# Mutating a nanobody against a DUF7674 domain-containing protein

The target was a DUF7674 domain-containing protein from Bacteroidota.

Target sequence: MKNKIYDIPKAARYLAFRIPTIKTEILKLSAMRNFAAILQSIINYQHEILSGHKVEQLKVSIQAIGRIYVKGNTHIRYLIRNLYLRAQAFYADRCTNTEWILIQSYVPQKIKLISINLNK

Starting nanobody, numbered sequentially along the chain: QVQLQESGGGLVQAGGSLRLSCTASGRTFSRYSMGWFRQAPGKDREFVAAINWRGTSTDNAGSVKGRFTISRDNAKNTVYLQMNSLKPEDTAVYYCAAILNQFTRDRELYGYWGQGTQVTVSS

The two are predicted to dock like this:
Amino acid sequence: MKNKIYDIPKAARYLAFRIPTIKTEILKLSAMRNFAAILQSIINYQHEILSGHKVEQLKVSIQAIGRIYVKGNTHIRYLIRNLYLRAQAFYADRCTNTEWILIQSYVPQKIKLISINLNK
Amino acid sequence: QVQLQESGGGLVQAGGSLRLSCTASGRTFSRYSMGWFRQAPGKDREFVAAINWRGTSTDNAGSVKGRFTISRDNAKNTVYLQMNSLKPEDTAVYYCAAILNQFTRDRELYGYWGQGTQVTVSS
């Protein structure tokens, strides 16, 4: 039987470990069983880094989301697809082509194939 | 993070009107789309209406279309639900909810919720 599936508490502990800057917020939201708010907190964190053009500082948090997408249960994958990936597409217009290519290199191949591109 | 507080609920006769308010505390209210959901006793929380973060696009559940209007005032960090032509089946606890970027009818995607306000419509 397959046994490598993260539930929400395990995913949240992993994210808190990988993103210590917002660890306290992640763990608080996890105790409230609010994974949607955890993802939105991480999106806001990444947005501030992107606004400062410190794109290399995004690597760990992007890879951490990628790992819980690959190892997470169906519910975690649904939330990442419908909250996180949609928000990443929104940020594409806020960076140079070089920055965008670097950001995409942090994203696992499975996630790249389902990413949403916004052309307005 | 965003904290939400609903107000304006109460008892009203069928055919009457109420206006619900939801006030947000937080620096980034204008980045959130907002939704209203409701839950009648013994039922799941259901979508009522949503408005995008700019206030330029809305969506209403079919059961309330033409009767309820969602609006927002970003200067006051407030979203409203104007409820007209109320029916007994509108009786429920009404919840305000917030989601970054685009709204959805899927309650699971809303990360922030208020405590709810009771609306009771008597026949």
């Amino acid at each position: 039987m397959k046994n490598k599936i993260y539930d929400i508490p395990k995913a949240a502990r992993y994210l808190a470990f990988r993103i210590p800057t917002i660890k306290t917020e992640i763990l608080k939201l996890s105790a409230m069983r609010n994974f949607a708010a955890i993802l939105q907190s991480i999106i806001n964190y990444q947005h501030e880094i992107l606004s400062g053009h410190k794109v290399e500082q995004l690597k760990v948090s992007i890879q951490a989301i990628g790992r819980i997408y690959v190892k997470g249960n169906t519910h975690i994958r649904y939330l990442i697809r419908n909250l996180y990936l949609r928000a990443q597409a929104f940020y594409a217009d806020r960076c140079t082509n070089t920055e965008w290519i670097l950001i995409q290199s942090y994203v696992p191949q499975k996630i790249k194939l389902i990413s949403i591109n916004l052309n307005k | 993070q965003v904290q939400l507080q609903e107000s304006g609920g109460g008892l009203v006769q069928a055919g009457g009107s109420l206006r619900l308010s939801c006030t947000a505390s937080g620096r980034t209210f204008s980045r959130y789309s907002m939704g209203w959901f409701r839950q009648a006793p013994g039922k799941d929380r259901e979508f009522v209406a949503a408005i995008n973060w700019r206030g330029t696009s809305t969506d209403n559940a079919g059961s309330v279309k033409g009767r309820f209007t969602i609006s927002r005032d970003n200067a006051k960090n407030t979203v409203y639900l104007q409820m007209n032509s109320l029916k007994p089946e509108d009786t429920a606890v009404y919840y305000c909810a917030a989601i970054l970027n685009q709204f959805t009818r899927d309650r699971e995607l809303y990360g922030y919720w208020g405590q709810g306000t009771q609306v009771t419509v008597s026949s």

All structures and binding outcomes here were computational predictions, and none was measured in an experiment.

## Round 1: Ile99→Arg

Ile99→Arg, in the nanobody's CDR3 loop, reduced predicted binding. Ile99 had rested against target Leu83, whereas the arginine variant could not be placed reliably. A long, charged side chain probably suited this hydrophobic spot poorly. The starting design remained the template, the best design so far and the basis for further mutations.

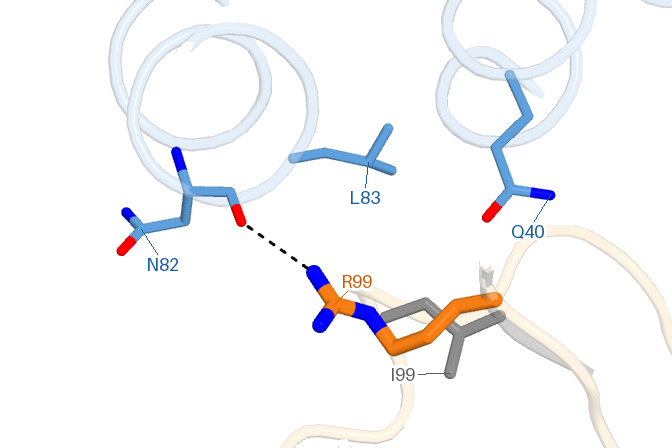
Ile99→Arg, with the old side chain in gray, the new one in orange, and target Gln40, Asn82 and Leu83 in blue. Only one of the repeated predictions is pictured each time, with dashes for its possible hydrogen bonds; a bond that most other predictions lack is treated as absent in the text.

## Round 2: Asp106→Gly

Asp106→Gly in CDR3 was computed to be unfavorable and was dropped. The aspartate had both hydrogen-bonded to and packed against target Tyr78, while glycine kept no lasting contact. Nanobody Glu108 took over both interactions, apparently without making up for the loss. Glycine may also have loosened the loop.

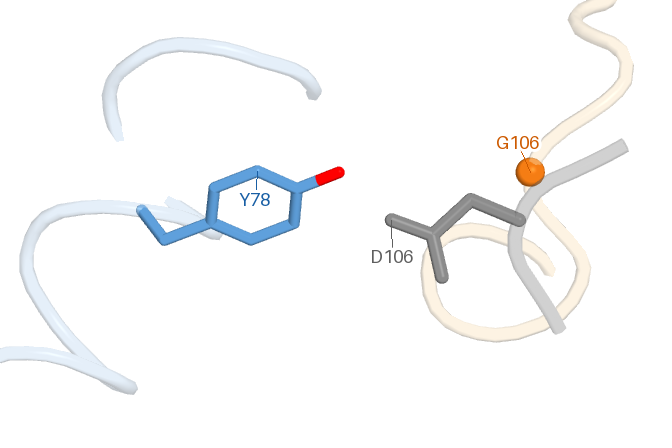
Asp106→Gly beside target Tyr78.

## Round 3: Asn101→Thr + Leu109→Phe + Tyr112→His

The CDR3 combination Asn101→Thr + Leu109→Phe + Tyr112→His scored far below the template. Asn101 had only grazed target Ala87 and Phe90, but Leu109 had packed against target Tyr78, Leu79 and Asn82, and Tyr112 against Ala37 and Gln40. The variant had no dependable binding mode, and the loss could not be assigned to any one mutation.

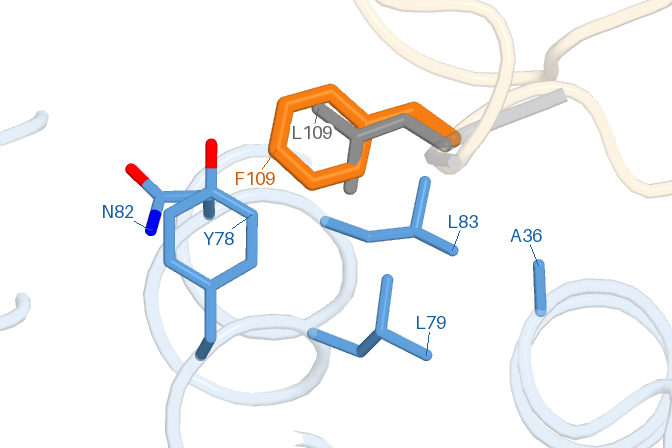
Leu109→Phe with target Tyr78, Leu79, Asn82 and Leu83.

## Round 4: Leu109→Ser

Leu109→Ser brought a large predicted loss and was discarded. The nanobody's position on the target became uncertain. Small, polar serine probably could not replace leucine's hydrophobic packing along the target helix bearing Tyr78, Leu79 and Asn82.

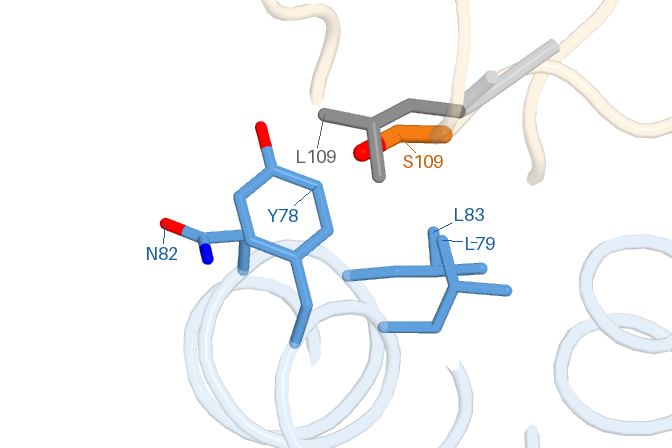
Leu109→Ser near target Tyr78, Leu79, Asn82 and Leu83.

## Round 5: Leu100→Met + Leu109→Phe + Gly111→Tyr

Leu100→Met + Leu109→Phe + Gly111→Tyr, all in CDR3, was predicted to destabilize the complex severely, so the template stood. Leu100 had lain against target Gln40 and Ile43, with its backbone hydrogen-bonded to Gln40. The backbone of Gly111 had bonded to target Asn34.

No trustworthy structure emerged. Aromatic rings at 109 and 111 may have crowded the interface, although this round did not separate the mutations' effects.

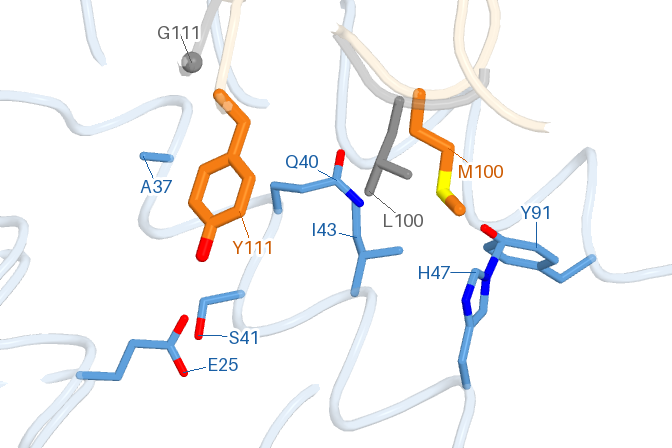
Leu100→Met + Gly111→Tyr with target Glu25, Ala37, Gln40, Ile43 and His47.

## Round 6: Tyr112→Pro

With Tyr112→Pro, predicted binding fell sharply, and the mutation was set aside. Tyrosine had covered target Ala37 and Gln40, but the proline variant found no clear placement. Proline lacks a backbone NH and restricts the chain's shape, so it may have distorted the end of CDR3 as well as removing the aromatic ring.

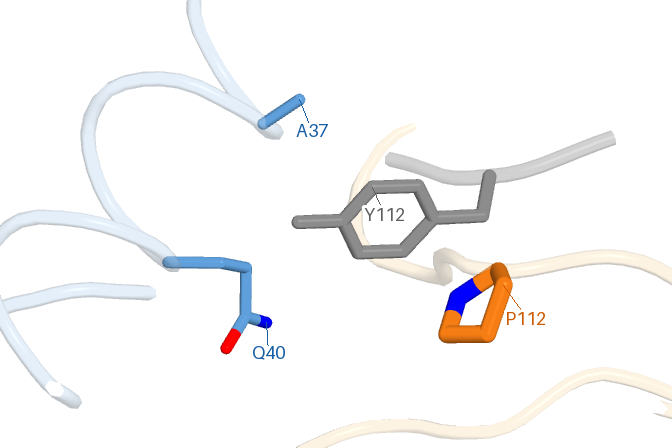
Tyr112→Pro next to target Ala37 and Gln40.

## Round 7: Gly111→Gln

Gly111→Gln was computed to be strongly unfavorable and was not kept. Glycine had made a backbone hydrogen bond to target Asn34, whereas the variant's contacts were too uncertain to read. That close approach may have left no room for a side chain, or required a backbone shape that only glycine adopts easily.

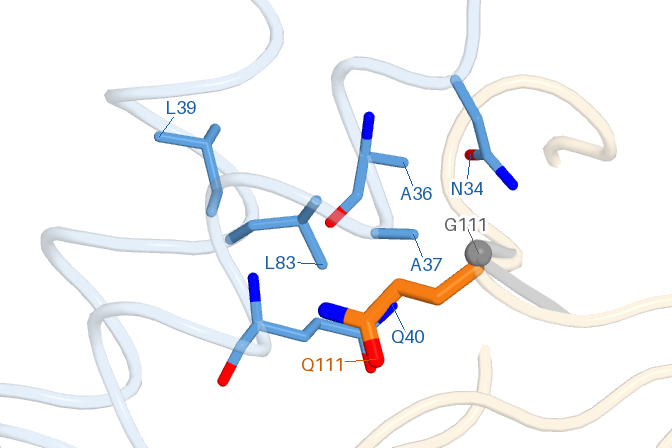
Gly111→Gln laid onto the template's pose, with target Asn34, Ala36, Ala37 and Gln40.

## Round 8: Leu100→Gln

Leu100→Gln scored below the template. Glutamine kept the backbone bond to target Gln40 and the packing against Ile43, and added hydrogen bonds to target Asn44 and His47. However, it no longer packed against Gln40. Nanobody Arg31 also lost its bond to Asn44, and Leu109 its contact with target Leu79.

Polar groups must shed water to pair up, so the new bonds may have been worth less than the interactions they displaced.

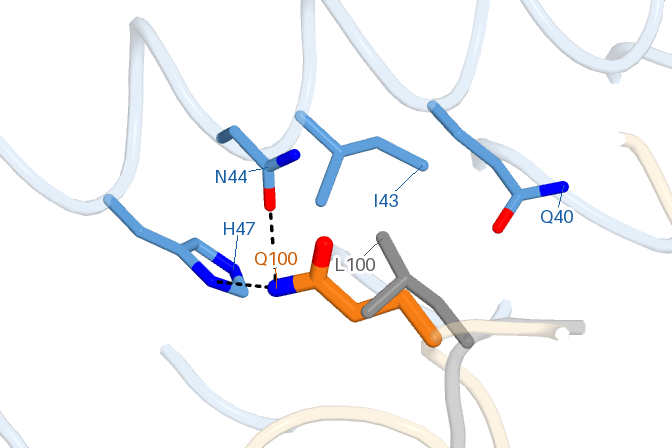
Leu100→Gln among target Gln40, Ile43, Asn44 and His47.

## Round 9: Glu108→Val

Glu108→Val in CDR3 improved predicted binding, and the variant became the template. Glutamate had only brushed target Ala36, His75, Tyr78 and Leu79, and valine made similarly faint contact with Ala36, His75 and Leu79. The contacts did not explain the gain, though removing a charge beside a largely nonpolar patch may have helped.

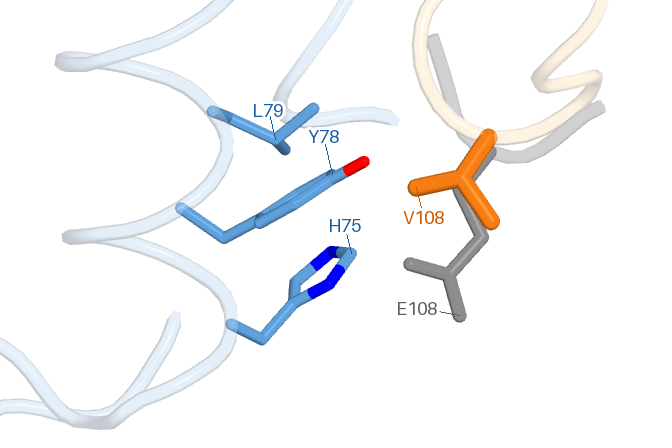
Glu108→Val near target His75, Tyr78 and Leu79.

## Round 10: Gly111→Val

Gly111→Val scored far below the new template. As with glutamine, the complex could not be modelled with confidence. Since polar and hydrophobic replacements both fared badly, the likely problem was having a side chain at all where the backbone met target Asn34.

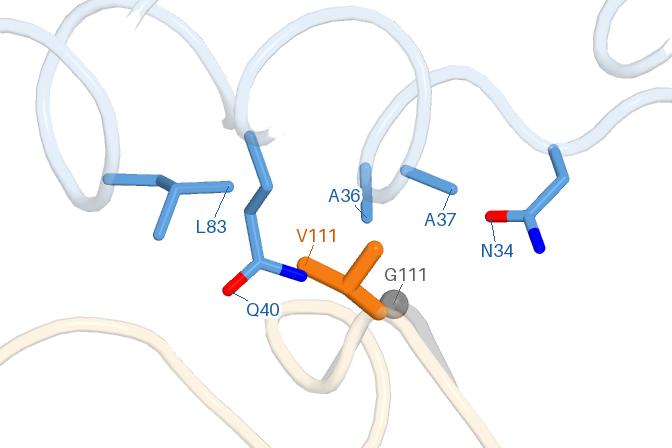
Gly111→Val laid onto the template's pose, with target Asn34, Ala36, Ala37 and Gln40.

## Round 11: Gln102→Phe

Gln102→Phe in CDR3 was predicted to stabilize the complex and joined Val108 in the template. Glutamine had hydrogen-bonded to target Arg86 in the starting design, but by this round it simply leaned on target Phe90. Phenylalanine spread across target Leu83, Arg86 and Ala87. Its ring probably matched the nonpolar surface of this helix, including the hydrocarbon stem of the arginine.

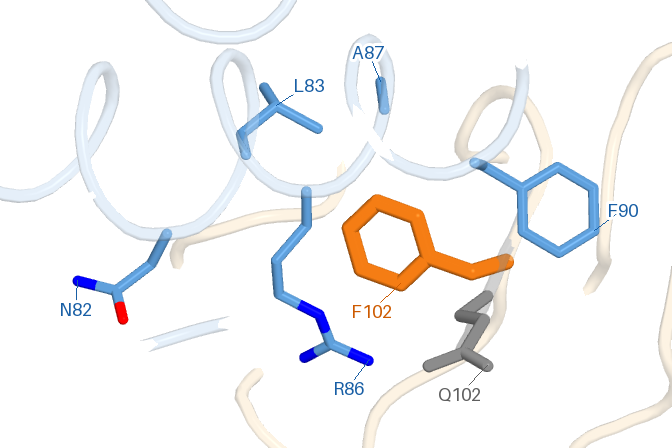
Gln102→Phe with target Leu83, Arg86, Ala87 and Phe90.

## Round 12: Phe102→Tyr

Phe102→Tyr gave a predicted loss, so phenylalanine stayed. The ring's broad packing shrank to a glancing contact with target Arg86, and nanobody Asp106 stopped packing against target Tyr78. Tyrosine differs only by a hydroxyl, which suggested that the site lacked either room or a partner for that polar group.

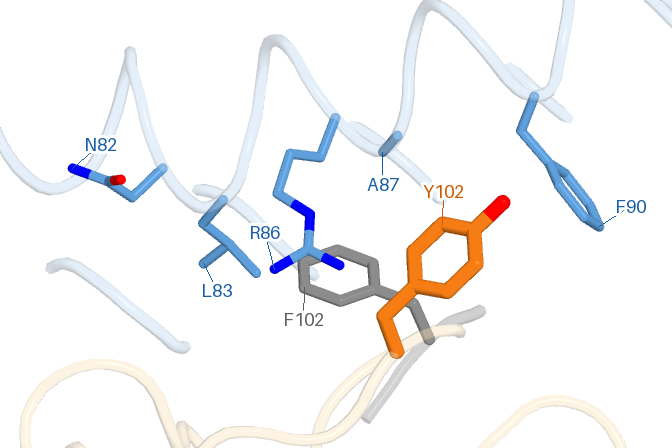
Phe102→Tyr with target Leu83, Arg86, Ala87 and Phe90.

## Round 13: Arg27→Asn + Leu100→Tyr + Asn101→Pro

Arg27→Asn + Leu100→Tyr + Asn101→Pro produced a large predicted gain, and all three entered the template. Tyr100 kept the backbone bond to target Gln40 and the contact with Ile43. It exchanged leucine's packing against Gln40 and Asn44 for both packing and a hydrogen bond with target His47. Asn101, which by now lay against target Phe90 and bonded to Tyr91, gave way to a proline resting on Ala87 and Phe90.

In CDR1, Arg27's salt bridge to target Glu48 vanished, with asparagine making no persistent contact, and Arg31 lost its bond to target Asn44. The aromatic fit at 100 and a stiffer loop at 101 plausibly outweighed these losses, but none of the three was tested alone.

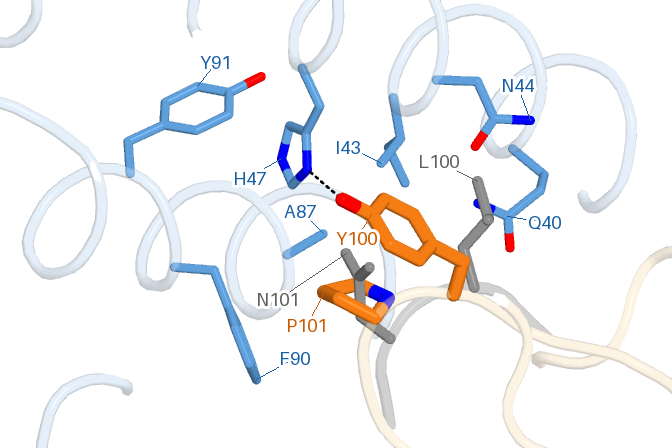
Leu100→Tyr + Asn101→Pro with target Gln40, Ile43, His47, Ala87 and Phe90.

## Round 14: Tyr100→Lys + Pro101→Ala + Leu109→Tyr

Tyr100→Lys + Pro101→Ala + Leu109→Tyr greatly reduced predicted binding and was not carried forward. The mutations replaced the aromatic ring at target His47, the proline at Ala87 and Phe90, and the leucine at Tyr78 and Asn82. With no reliable structure to inspect, the added charge, looser backbone and extra bulk all remained possible causes.

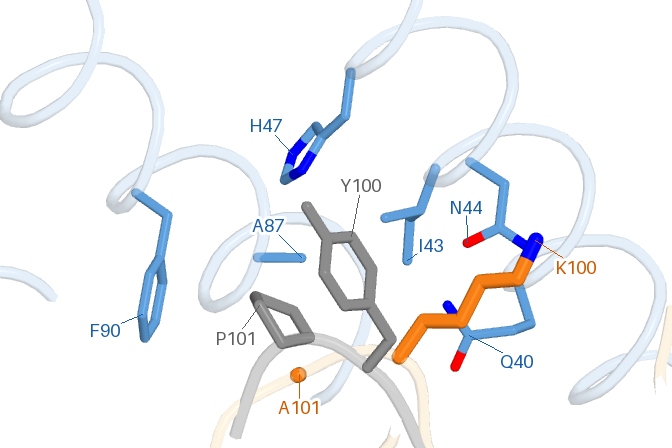
Tyr100→Lys + Pro101→Ala laid onto the template's pose, with target Ile43, His47, Ala87 and Phe90.

## Round 15: Tyr112→Leu

Tyr112→Leu left predicted binding essentially unchanged, and the template kept tyrosine. Leucine did not maintain the contacts with target Ala37 and Gln40, but Tyr32 of CDR1 now packed against Gln40, perhaps compensating. This hinted that proline's earlier cost came more from its backbone than from the missing tyrosine, although the templates differed.

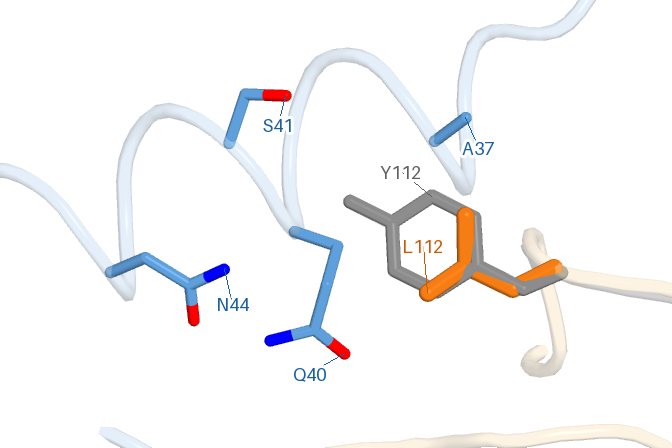
Tyr112→Leu near target Ala37, Gln40, Ser41 and Asn44.

## Round 16: Arg31→Leu + Tyr100→Phe + Pro101→Val

Arg31→Leu + Tyr100→Phe + Pro101→Val was computed to be unfavorable. Arg31 had formed a salt bridge with target Glu48 in the template, whereas Leu31 sat against target His47. Phe100 kept target Ile43 but left His47 for Ala87 and Phe90, losing the hydrogen bonds to His47 and Gln40. Val101 touched Phe90 but no longer Ala87.

Elsewhere, nanobody Trp53 gained contact with target Phe90 and Leu109 with Leu79, while Val108 lost the packing it had acquired against Tyr78. The new hydrophobic contacts apparently did not repay the lost interactions, though no single mutation could be blamed.

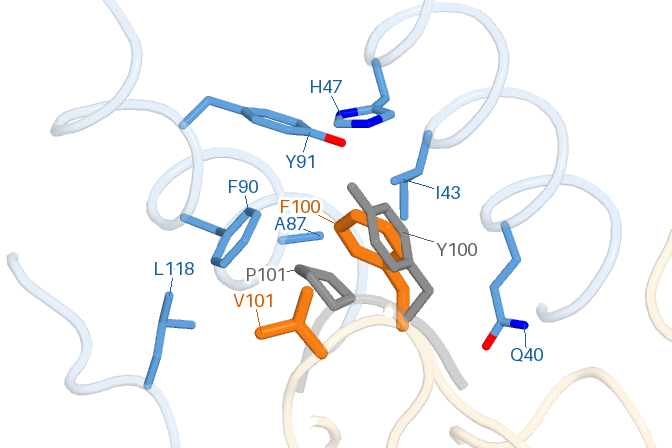
Tyr100→Phe + Pro101→Val with target Gln40, Ile43, His47, Ala87 and Phe90.

## The final design

The best design came from round 13 and scored far above the start, with a confidently modelled interface. It carried Arg27→Asn + Leu100→Tyr + Asn101→Pro + Gln102→Phe + Glu108→Val.

Final sequence: QVQLQESGGGLVQAGGSLRLSCTASGNTFSRYSMGWFRQAPGKDREFVAAINWRGTSTDNAGSVKGRFTISRDNAKNTVYLQMNSLKPEDTAVYYCAAIYPFFTRDRVLYGYWGQGTQVTVSS

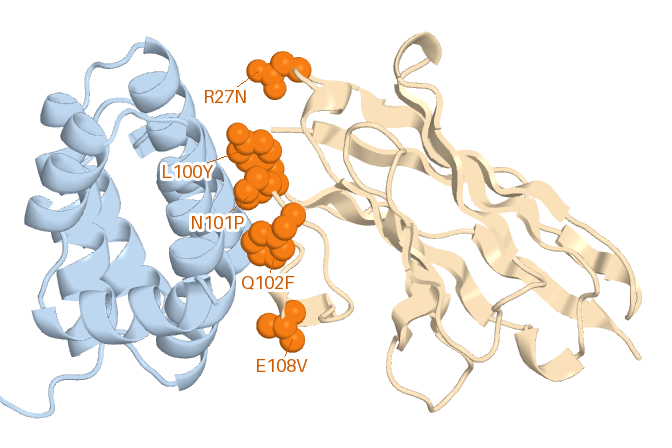
The final complex, with the target in pale blue, the nanobody in pale orange and the side chains that differ from the start as orange spheres.

## What this target wants from a binder

The predictions favored a largely hydrophobic CDR3 laid against the target's helices. Along target Leu83 to Phe90, they preferred isoleucine to arginine at nanobody position 99, and phenylalanine to glutamine or tyrosine at 102. Tyr100 and Pro101 were favored as part of a combination, with tyrosine offering target His47 both a ring and a hydrogen bond.

Around target Tyr78, the preferred residues were a hydrogen-bonding Asp106, an uncharged Val108 and an aliphatic Leu109. Position 111 called for glycine, its backbone bonded to target Asn34, while 112 accepted tyrosine or leucine. CDR1 added polar contacts in the final model, from Arg31 to target Glu48 and from Tyr32 to Asn44.

The predictions argued most strongly against side chains at 111, serine at 109 and proline at 112. Aromatic residues at 109 also accompanied large predicted losses, but were tried only alongside other mutations.